The target is a DUF2292 domain-containing protein from Megasphaera, possibly a single domain of it, with the sequence: MKNRGGASNQGNALTYALDLIQQTCSGEIALVIQDSRLIQLERNERIVLCQGQGICRKPPDRKGIEQQIRSSLGNLQYGKLVVVIKKHEIVRIERTEKKLIRKAEG

The starting design is a 63-residue minibinder with the sequence: PSEEEEELRRQIMALALFVMSILYEDRQRRGQQGEVSEEEVEEMRREYERMEREFEEEMRRHQ

Co-folded model of the target and the binder:
């Protein structure tokens, strides 16, 4: 039987999403949020022509990456979250919150 | 479209779905607190479920 915690029961979007971040050597992932919805995802990657020495870094904990993104997105209704990645690690997350200012139109 | 490009597309769709799940949780919480209407919560649920179906279809096509 296949009860090894394989992909069929746990192959969810989260695993694939974390793989994208972990495999990115250098780059940025921008998440544009409007009305509490993700309306645009933009990815820029710098490809480093190296000898594949990514193994020299310690693999980041997937739960750690998940928590960083989750906490950074909290209550973001309008704005942008930019996840900056270098050497396969998140080195910073830039959160820009835009405040809608209603016009006094009566 | 190369295999690498197709894998990237799946990963991007997955990231979008994950982000939407977090935003949906926030909308649900605000709905329980009366800050948004049940219709607004339902609208986001439909959006999330649509994205989930699209991701599952993409995963099946890869097979």
């Amino acid at each position: 039987m296949k009860n090894r915690g394989g992909a069929s029961n746990q192959g969810n979007a989260l695993t694939y999403a974390l793989d994208l971040i972990q495999q990115t050597c250098s780059g940025e992932i921008a998440l544009v949020i409007q009305d509490s919805r993700l309306i645009q995802l933009e990815r820029n990657e710098r490809i480093v022509l190296c000898q594949g020495q990514g193994i020299c870094r310690k693999p980041p904990d997937r739960k750690g990456i998940e928590q960083q993104i989750r906490s950074s997105l909290g209550n973001l209704q309008y704005g942008k979250l930019v996840v900056v990645i270098k050497k396969h690690e998140i080195v910073r997350i830039e959160r820009t919150e835009k405040k809608l200012i209603r016009k006094a139109e009566g | 479209p190369s295999e690498e490009e197709e894998e990237l597309r799946r990963q991007i769709m997955a990231l979008a779905l994950f982000v939407m799940s977090i935003l949906y949780e926030d909308r649900q919480r605000r709905g329980q607190q009366g800050e948004v209407s049940e219709e607004e919560v339902e609208e986001m649920r439909r959006e999330y479920e649509r994205m989930e179906r699209e991701f599952e279809e993409e995963m099946r096509r890869h097979q």

The site is built from the target's helices, strands and loops. Its helices contribute Ala13, Leu14, Tyr16, Ala17, Leu20, Ile69 and Leu73, and its strands add Ile29, Leu31, Ile33, Leu38 and Leu41. Polar residues such as Gln23, Asp35, Ser36, Arg37, Arg43, Glu45 and Arg70 accompany this largely hydrophobic surface. The binder lays its first helix across the site and makes further contacts through its second. All structures and effects on binding described here come from computational prediction, not from experiment. Each step makes one or more swaps in the best binder so far, called the template, and is judged against it.

The first step changes valine 19 to leucine, methionine 20 to phenylalanine and isoleucine 22 to threonine, and the result is a far poorer predicted binder. In the template, Val19 rests on the target's Leu31, Leu38 and Leu73, Met20 on its Arg37 and Leu38, and Ile22 on its Arg70 and Leu73. The variant cannot be placed reliably. Extra bulk at 19 and 20 or a polar hydroxyl at 22 could each disturb the fit, but their effects cannot be separated.

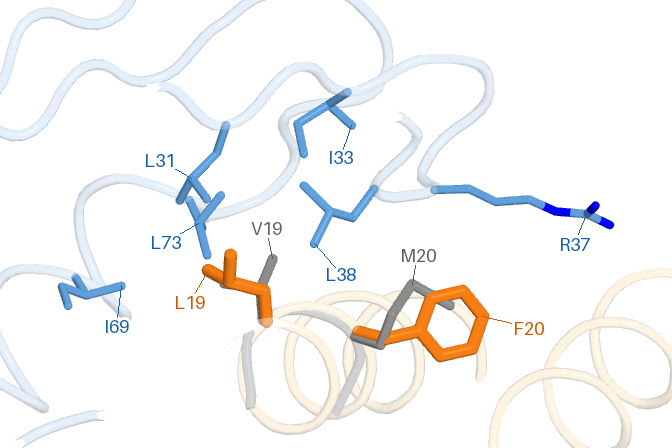
Valine 19 to leucine and methionine 20 to phenylalanine, with the variant laid onto the earlier pose near the target's Leu31, Arg37, Leu38 and Leu73; old side chains are gray, new ones orange and target residues blue. The close-ups each come from a single predicted structure, whose polar contacts are dashed; the discussion ignores those that don't recur across predictions.

Swapping leucine 23 to isoleucine is predicted to be very harmful. The leucine lies against the target's Ile33, Ser36, Arg37 and Leu38, whereas the isoleucine variant has no dependable binding pose. The two side chains are equal in size, but isoleucine branches closer to the backbone, so this spot probably selects for shape as well as hydrophobicity.

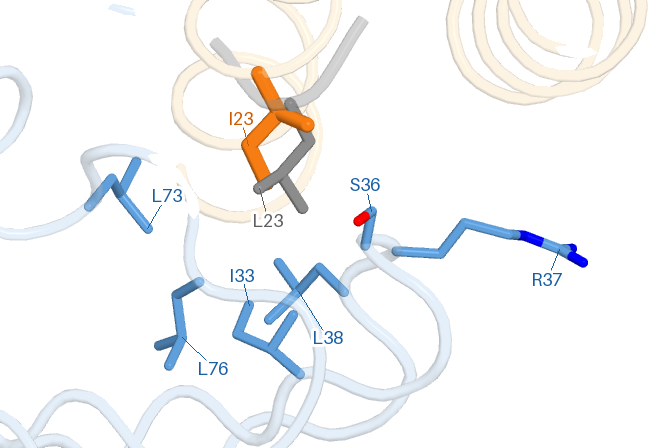
Leucine 23 to isoleucine, shown with the target's Ile33, Ser36, Arg37 and Leu38.

With leucine 8 changed to arginine, predicted affinity is higher. Both side chains lie against the target's Arg43, but the arginine also forms a salt bridge with the target's Glu45, and a hydrogen bond appears between the binder's Tyr48 and the target's Gln10. A long, charged side chain seems to suit this polar patch, even at the cost of bringing a like charge close to Arg43. The variant becomes the template.

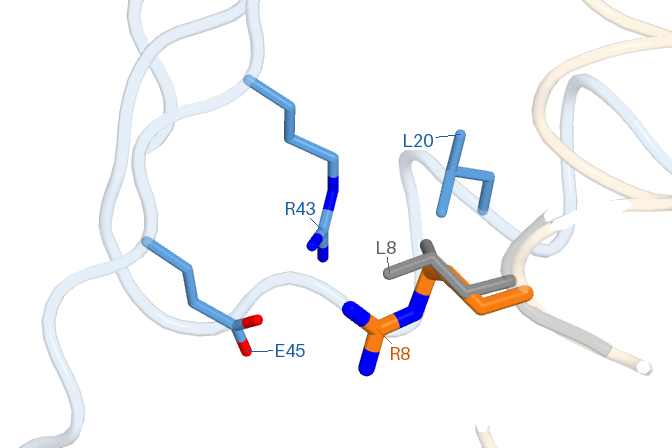
Leucine 8 to arginine, beside the target's Leu20, Arg43 and Glu45.

The next step combines alanine 14 to isoleucine, alanine 16 to valine and valine 19 to tyrosine, and it is far inferior by the score. The template's Ala14 sits against the target's Ala13, Tyr16 and Ala17, its Ala16 only grazes Leu38 and Leu41, and its Val19 occupies the leucine cluster. No trustworthy pose emerges for the variant. Every swap adds bulk facing the target, which makes crowding a plausible cause, though none can be blamed individually.

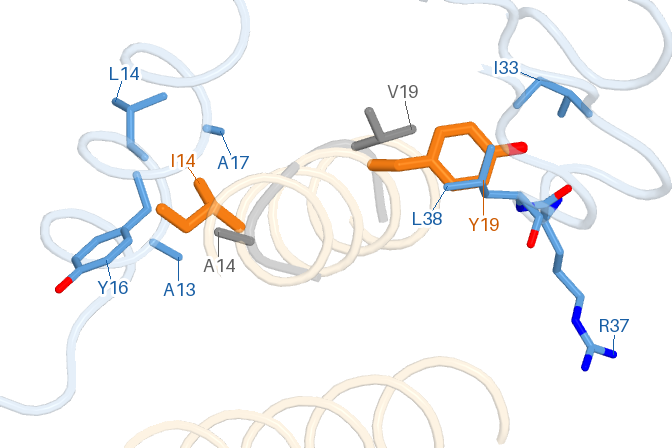
Valine 19 to tyrosine and alanine 14 to isoleucine, with the variant laid onto the earlier pose among the target's Ala13, Tyr16, Ala17, Ile33 and Leu38.

Changing alanine 14 to glycine is predicted to be beneficial. Without the methyl group, the position makes only faint contact with the target's Ala13, Tyr16 and Ala17, but other binder residues gain: Leu17 meets Ala13, Phe18 meets Ala17 and Phe55 meets Tyr16. The hydrogen bond from the binder's Tyr48 is lost. Glycine usually costs helix stability, but here it may let the binder settle closer to the target's helix. Gly14 is carried forward.

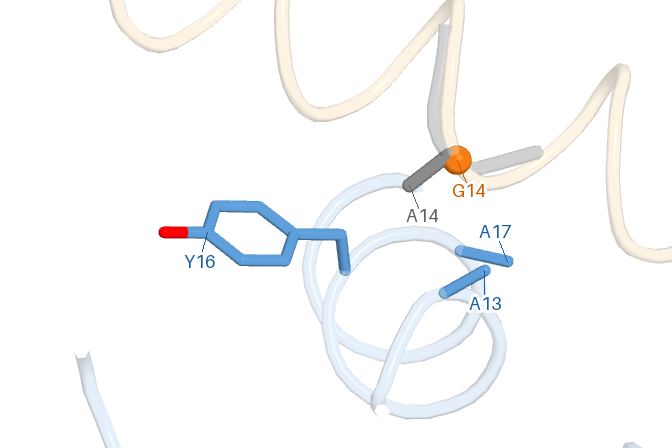
Alanine 14 to glycine, opposite the target's Ala13, Tyr16 and Ala17.

Isoleucine 22 to valine leaves predicted affinity about where it was. Valine keeps the contacts with the target's Arg70 and Leu73, although the binder's Phe18 parts from Ala17 and its Leu23 from Ser36. The extra carbon of isoleucine appears dispensable, and the template stays as it is.

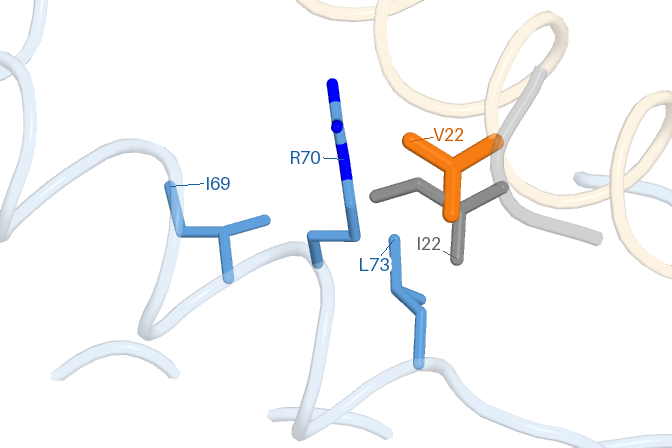
Isoleucine 22 to valine, with the target's Ile69, Arg70 and Leu73.

Predicted affinity is much lower when glutamine 11 is changed to tyrosine. The glutamine lies along the target's Tyr16 and Leu20 and forms a hydrogen bond to its Gln23. Tyrosine touches all of these and Asp19 as well, but the hydrogen bond is gone. Broader contact apparently does not make up for a well-placed amide.

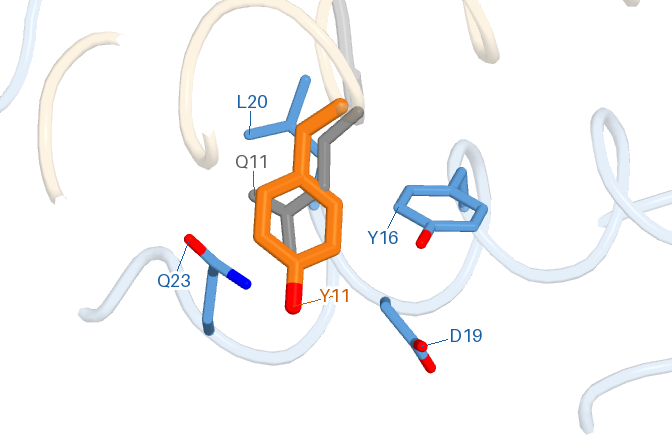
Glutamine 11 to tyrosine, among the target's Tyr16, Asp19, Leu20 and Gln23.

The swap of leucine 15 to glycine is predicted to be strongly deleterious. Leucine fills the space between the target's Ala17, Leu20, Ile29 and Leu41, while glycine merely brushes Ala13, Ala17 and Leu41. The binder's Phe18 gains Ala13, but its Ile12 loses Leu41 and its Leu23 loses Ile33 and Ser36. Unlike the trimming of neighbouring position 14, this swap probably leaves a hydrophobic pocket empty.

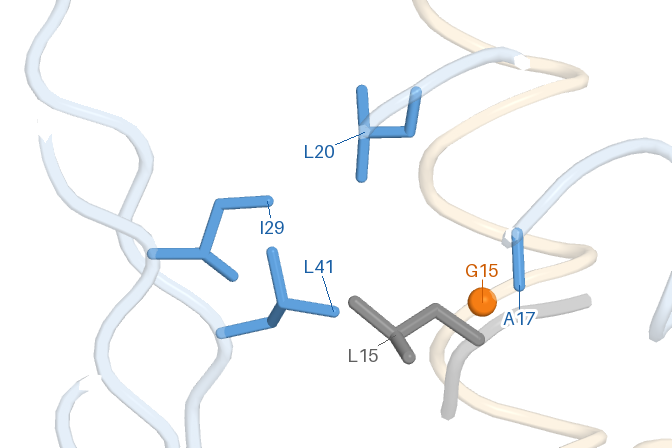
Leucine 15 to glycine, surrounded by the target's Ala17, Leu20, Ile29 and Leu41.

Together, arginine 10 to isoleucine, isoleucine 22 to valine and histidine 62 to arginine are predicted to be neutral. Ile10 leans on the target's Tyr16 as the arginine did, Val22 retains Arg70 and Leu73, and position 62 has no lasting contact with the target in either form. The binder's Phe18 again loses Ala17. An interface so little altered fits the outcome, and the swaps are not kept.

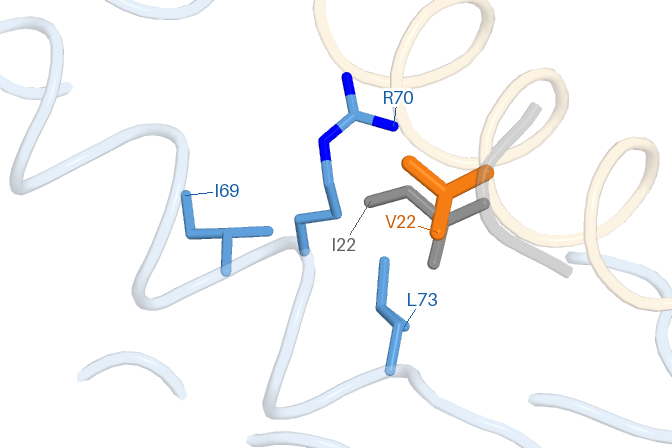
Isoleucine 22 to valine, near the target's Ile69, Arg70 and Leu73.

Leucine 23 to isoleucine, now made in the template carrying Arg8 and Gly14, gives a poorer predicted binder. This time there is a pose to inspect. The side chain leaves the target's Ile33 and Arg37, keeps Ser36 and picks up Leu73. The binder's Val19 loses Leu73, its Asp26 loses a hydrogen bond to the backbone of Asn75, and its Arg27 loses a salt bridge with Asp35. The penalty is smaller than before, but again suggests that the earlier branch fits badly, here unsettling the neighbouring turns of the helix.

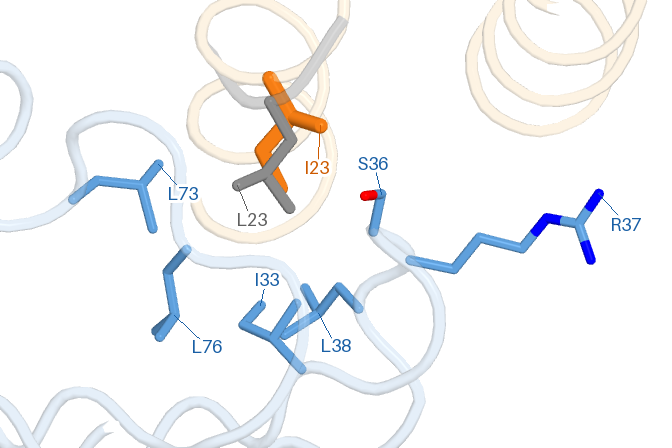
Leucine 23 to isoleucine, amid the target's Ile33, Ser36, Arg37 and Leu73.

A step that changes arginine 8 to lysine, glutamate 47 to glycine and glutamate 56 to glutamine is predicted to be harmless, with no gain. Lysine keeps arginine's contacts with the target's Leu20 and Arg43 but lacks the salt bridge to Glu45. Position 47 gives up a marginal contact with the target's Arg37, and position 56 has no stable partner before or after. Unless the other swaps compensate, a long basic side chain at 8 may matter more than the salt bridge itself. The template keeps its arginine.

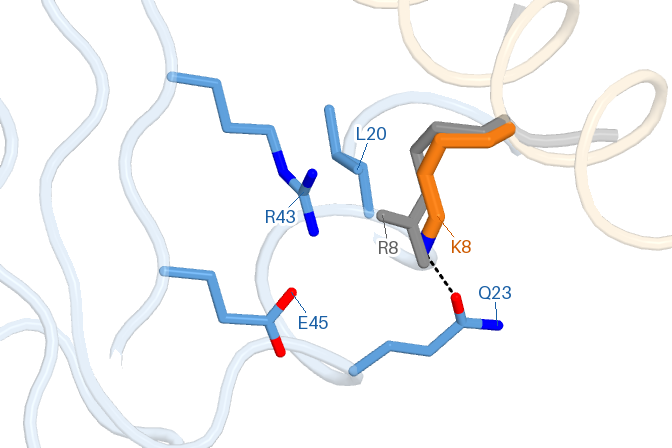
Arginine 8 to lysine, shown with the target's Leu20, Arg43 and Glu45.

Replacing phenylalanine 55 with glutamate makes the design far inferior by the score. The ring, on the second helix, covers the target's Ala13 and Tyr16. With glutamate the whole binder shifts, and the new side chain makes only a glancing contact with the target's Arg43. The binder's Leu15 loses Leu41 and its Leu17 loses Ala13, while new contacts form, including a hydrogen bond from its Glu4 to the target's Gln51. The ring probably helps hold the binder in register, a job for which a carboxylate is poorly suited.

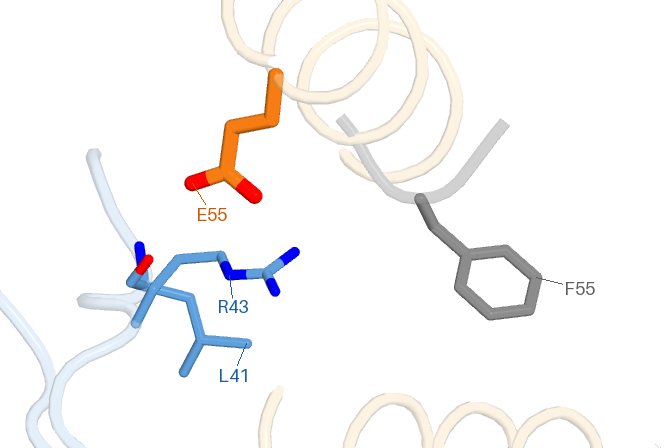
Phenylalanine 55 to glutamate, with the old binder laid onto the new pose and the target's Leu41 and Arg43 drawn.

Glutamate 7 to arginine makes no appreciable difference to predicted affinity. The glutamate only skims the target's Tyr16, and the arginine finds no consistent partner. The position seems too peripheral for a charge reversal to matter, and the swap is set aside.

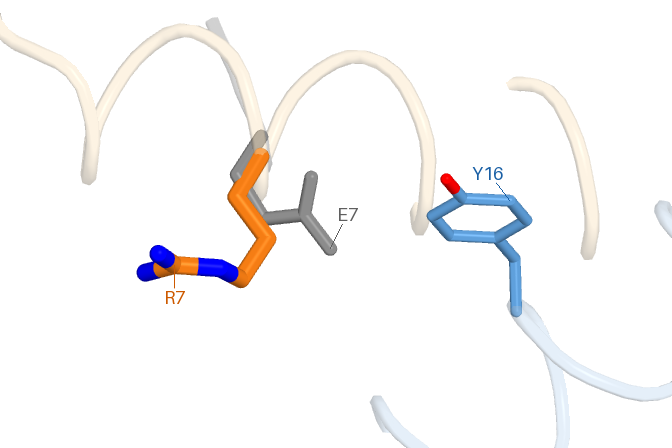
Glutamate 7 to arginine, near the target's Tyr16.

Shortening methionine 44 to alanine is predicted to be neutral. The methionine's contact with the target's Ser36 disappears, as do the contact of the binder's Met20 with Arg37 and the salt bridge of its Arg27 with Asp35. These interactions around the target's loop seem to contribute little. The template is unchanged.

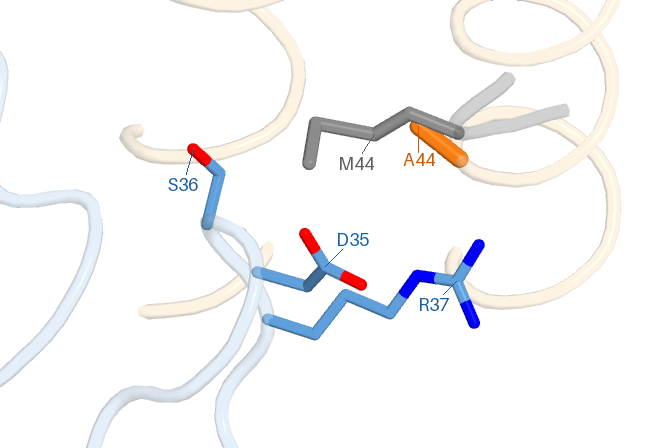
Methionine 44 to alanine, beside the target's Asp35, Ser36 and Arg37.

Arginine 10 to isoleucine, leucine 17 to phenylalanine and isoleucine 22 to valine together give a better predicted binder. Positions 10 and 22 keep their partners, while Phe17 retains the target's Ala13 and extends to Asn9. Elsewhere the binder's Phe18 gains Ala13 and its Met59 gains Asn12, whereas its Leu15 loses Leu20, Phe18 loses Ala17 and Met20 loses Arg37. The swaps at 10 and 22 were neutral alongside Arg62, so the larger ring at 17, covering more of the target's helix, is the likeliest contributor, although it is not tested alone. All three enter the template.

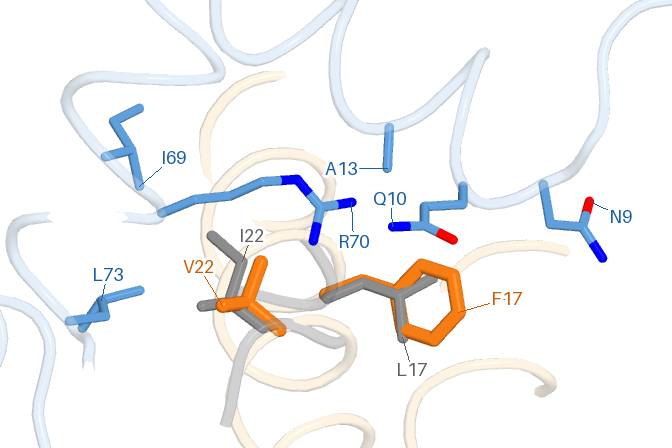
Isoleucine 22 to valine and leucine 17 to phenylalanine, with the target's Asn9, Ala13, Arg70 and Leu73.

When methionine 44 is swapped to tyrosine, predicted affinity is much lower. Tyrosine keeps the contact with the target's Ser36 and adds hydrogen bonds to the backbone of Asp35 and Ser36, and the binder's Arg8 and Leu15 both gain Leu20. These contacts do not explain the loss. Since alanine was tolerated here, the rigid ring may simply be hard to accommodate.

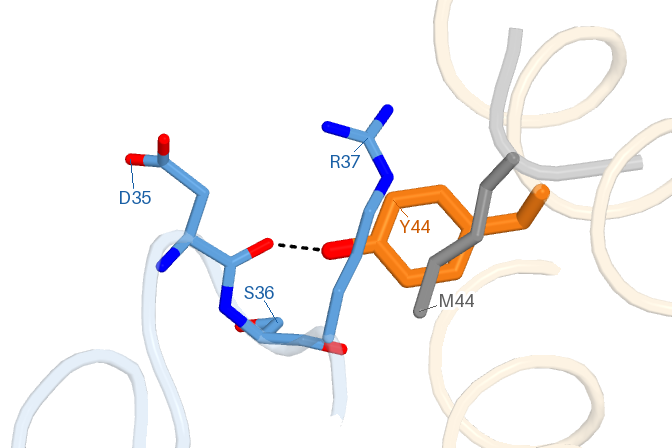
Methionine 44 to tyrosine, next to the target's Asp35, Ser36 and Arg37.

The swap of arginine 27 to glutamine is predicted to be harmless but no improvement. Arginine forms a salt bridge with the target's Asp35 and hydrogen bonds to that residue's backbone and to Ser36, whereas glutamine scarcely reaches Ser36. Other binder residues may compensate: Arg30 bonds to Ser36, Asp26 bonds to the backbone of Asn75, and Phe18 meets Arg70. The template retains Arg27.

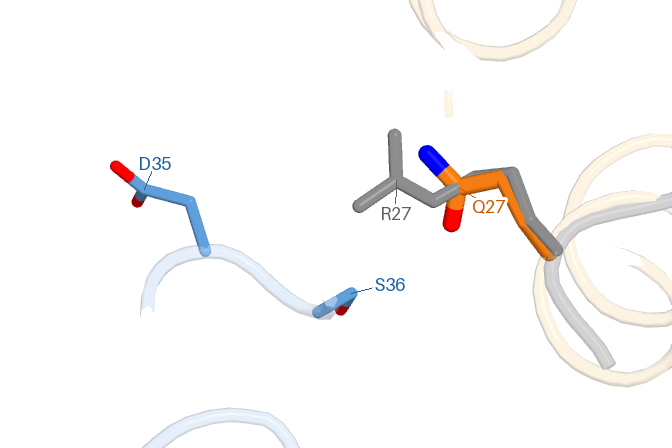
Arginine 27 to glutamine, by the target's Asp35 and Ser36.

Changing arginine 8 to phenylalanine, glycine 14 to alanine and glutamate 52 to glutamine is predicted to be very harmful. Phe8 lies on the target's Leu20 and Arg43 but cannot pair with Glu45. Ala14 presses on Ala13 and Tyr16, and Gln52 lacks the glutamate's hydrogen bond to the target's Asn9. The binder's Phe18, Phe55 and Met59 lose Ala13, Tyr16 and Asn12, respectively. This is consistent with the restored methyl group holding the helices apart, but any of the swaps may share the blame, and none is kept.

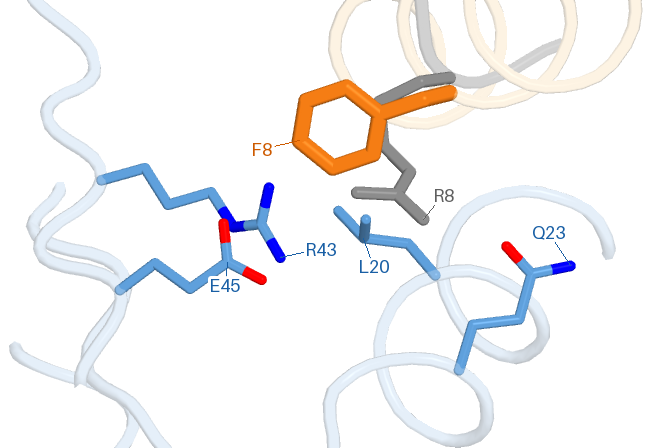
Arginine 8 to phenylalanine, with the target's Leu20, Arg43 and Glu45.

The best design overall carries Arg8, Ile10, Gly14, Phe17 and Val22. It is far superior to the starting design by the score, and its interface is predicted with confidence. Its sequence is: PSEEEEERRIQIMGLAFFVMSVLYEDRQRRGQQGEVSEEEVEEMRREYERMEREFEEEMRRHQ

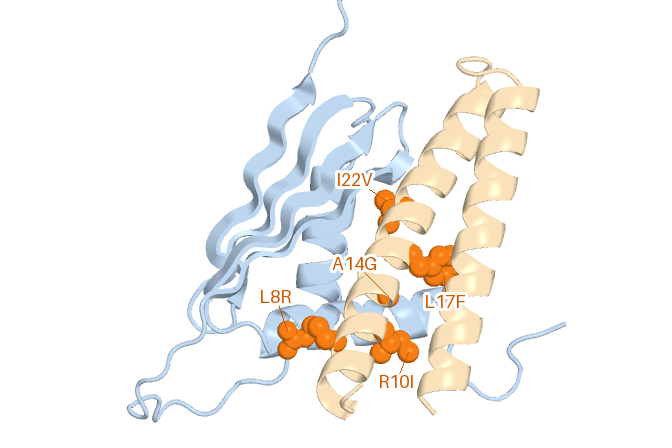
The whole final complex, with the target in pale blue, the binder in pale orange and the side chains that differ from the start as orange spheres.

For this target, the predictions favor a binder whose first helix fits the hydrophobic surface closely. Leu15 should fill the pocket by the target's Ile29 and Leu41, and position 23 should meet the target's Ile33 with leucine rather than isoleucine. The binder's Phe18 and Val19 complete this core, though neither is varied alone, and position 22 accepts isoleucine or valine. Against the target's helix at Ala13 and Tyr16, the predictions favor glycine at 14, phenylalanine at 55 and probably phenylalanine at 17. On the polar side, they favor glutamine at 11, bonded to the target's Gln23, and a long basic residue at 8, near its Glu45. Binder positions 7 and 27 tolerate the swaps tried, and 44 can be small. The changes to avoid are emptying the pocket at 15, putting an acid at 55, placing tyrosine at 11 or 44, and adding bulk at several target-facing positions at once.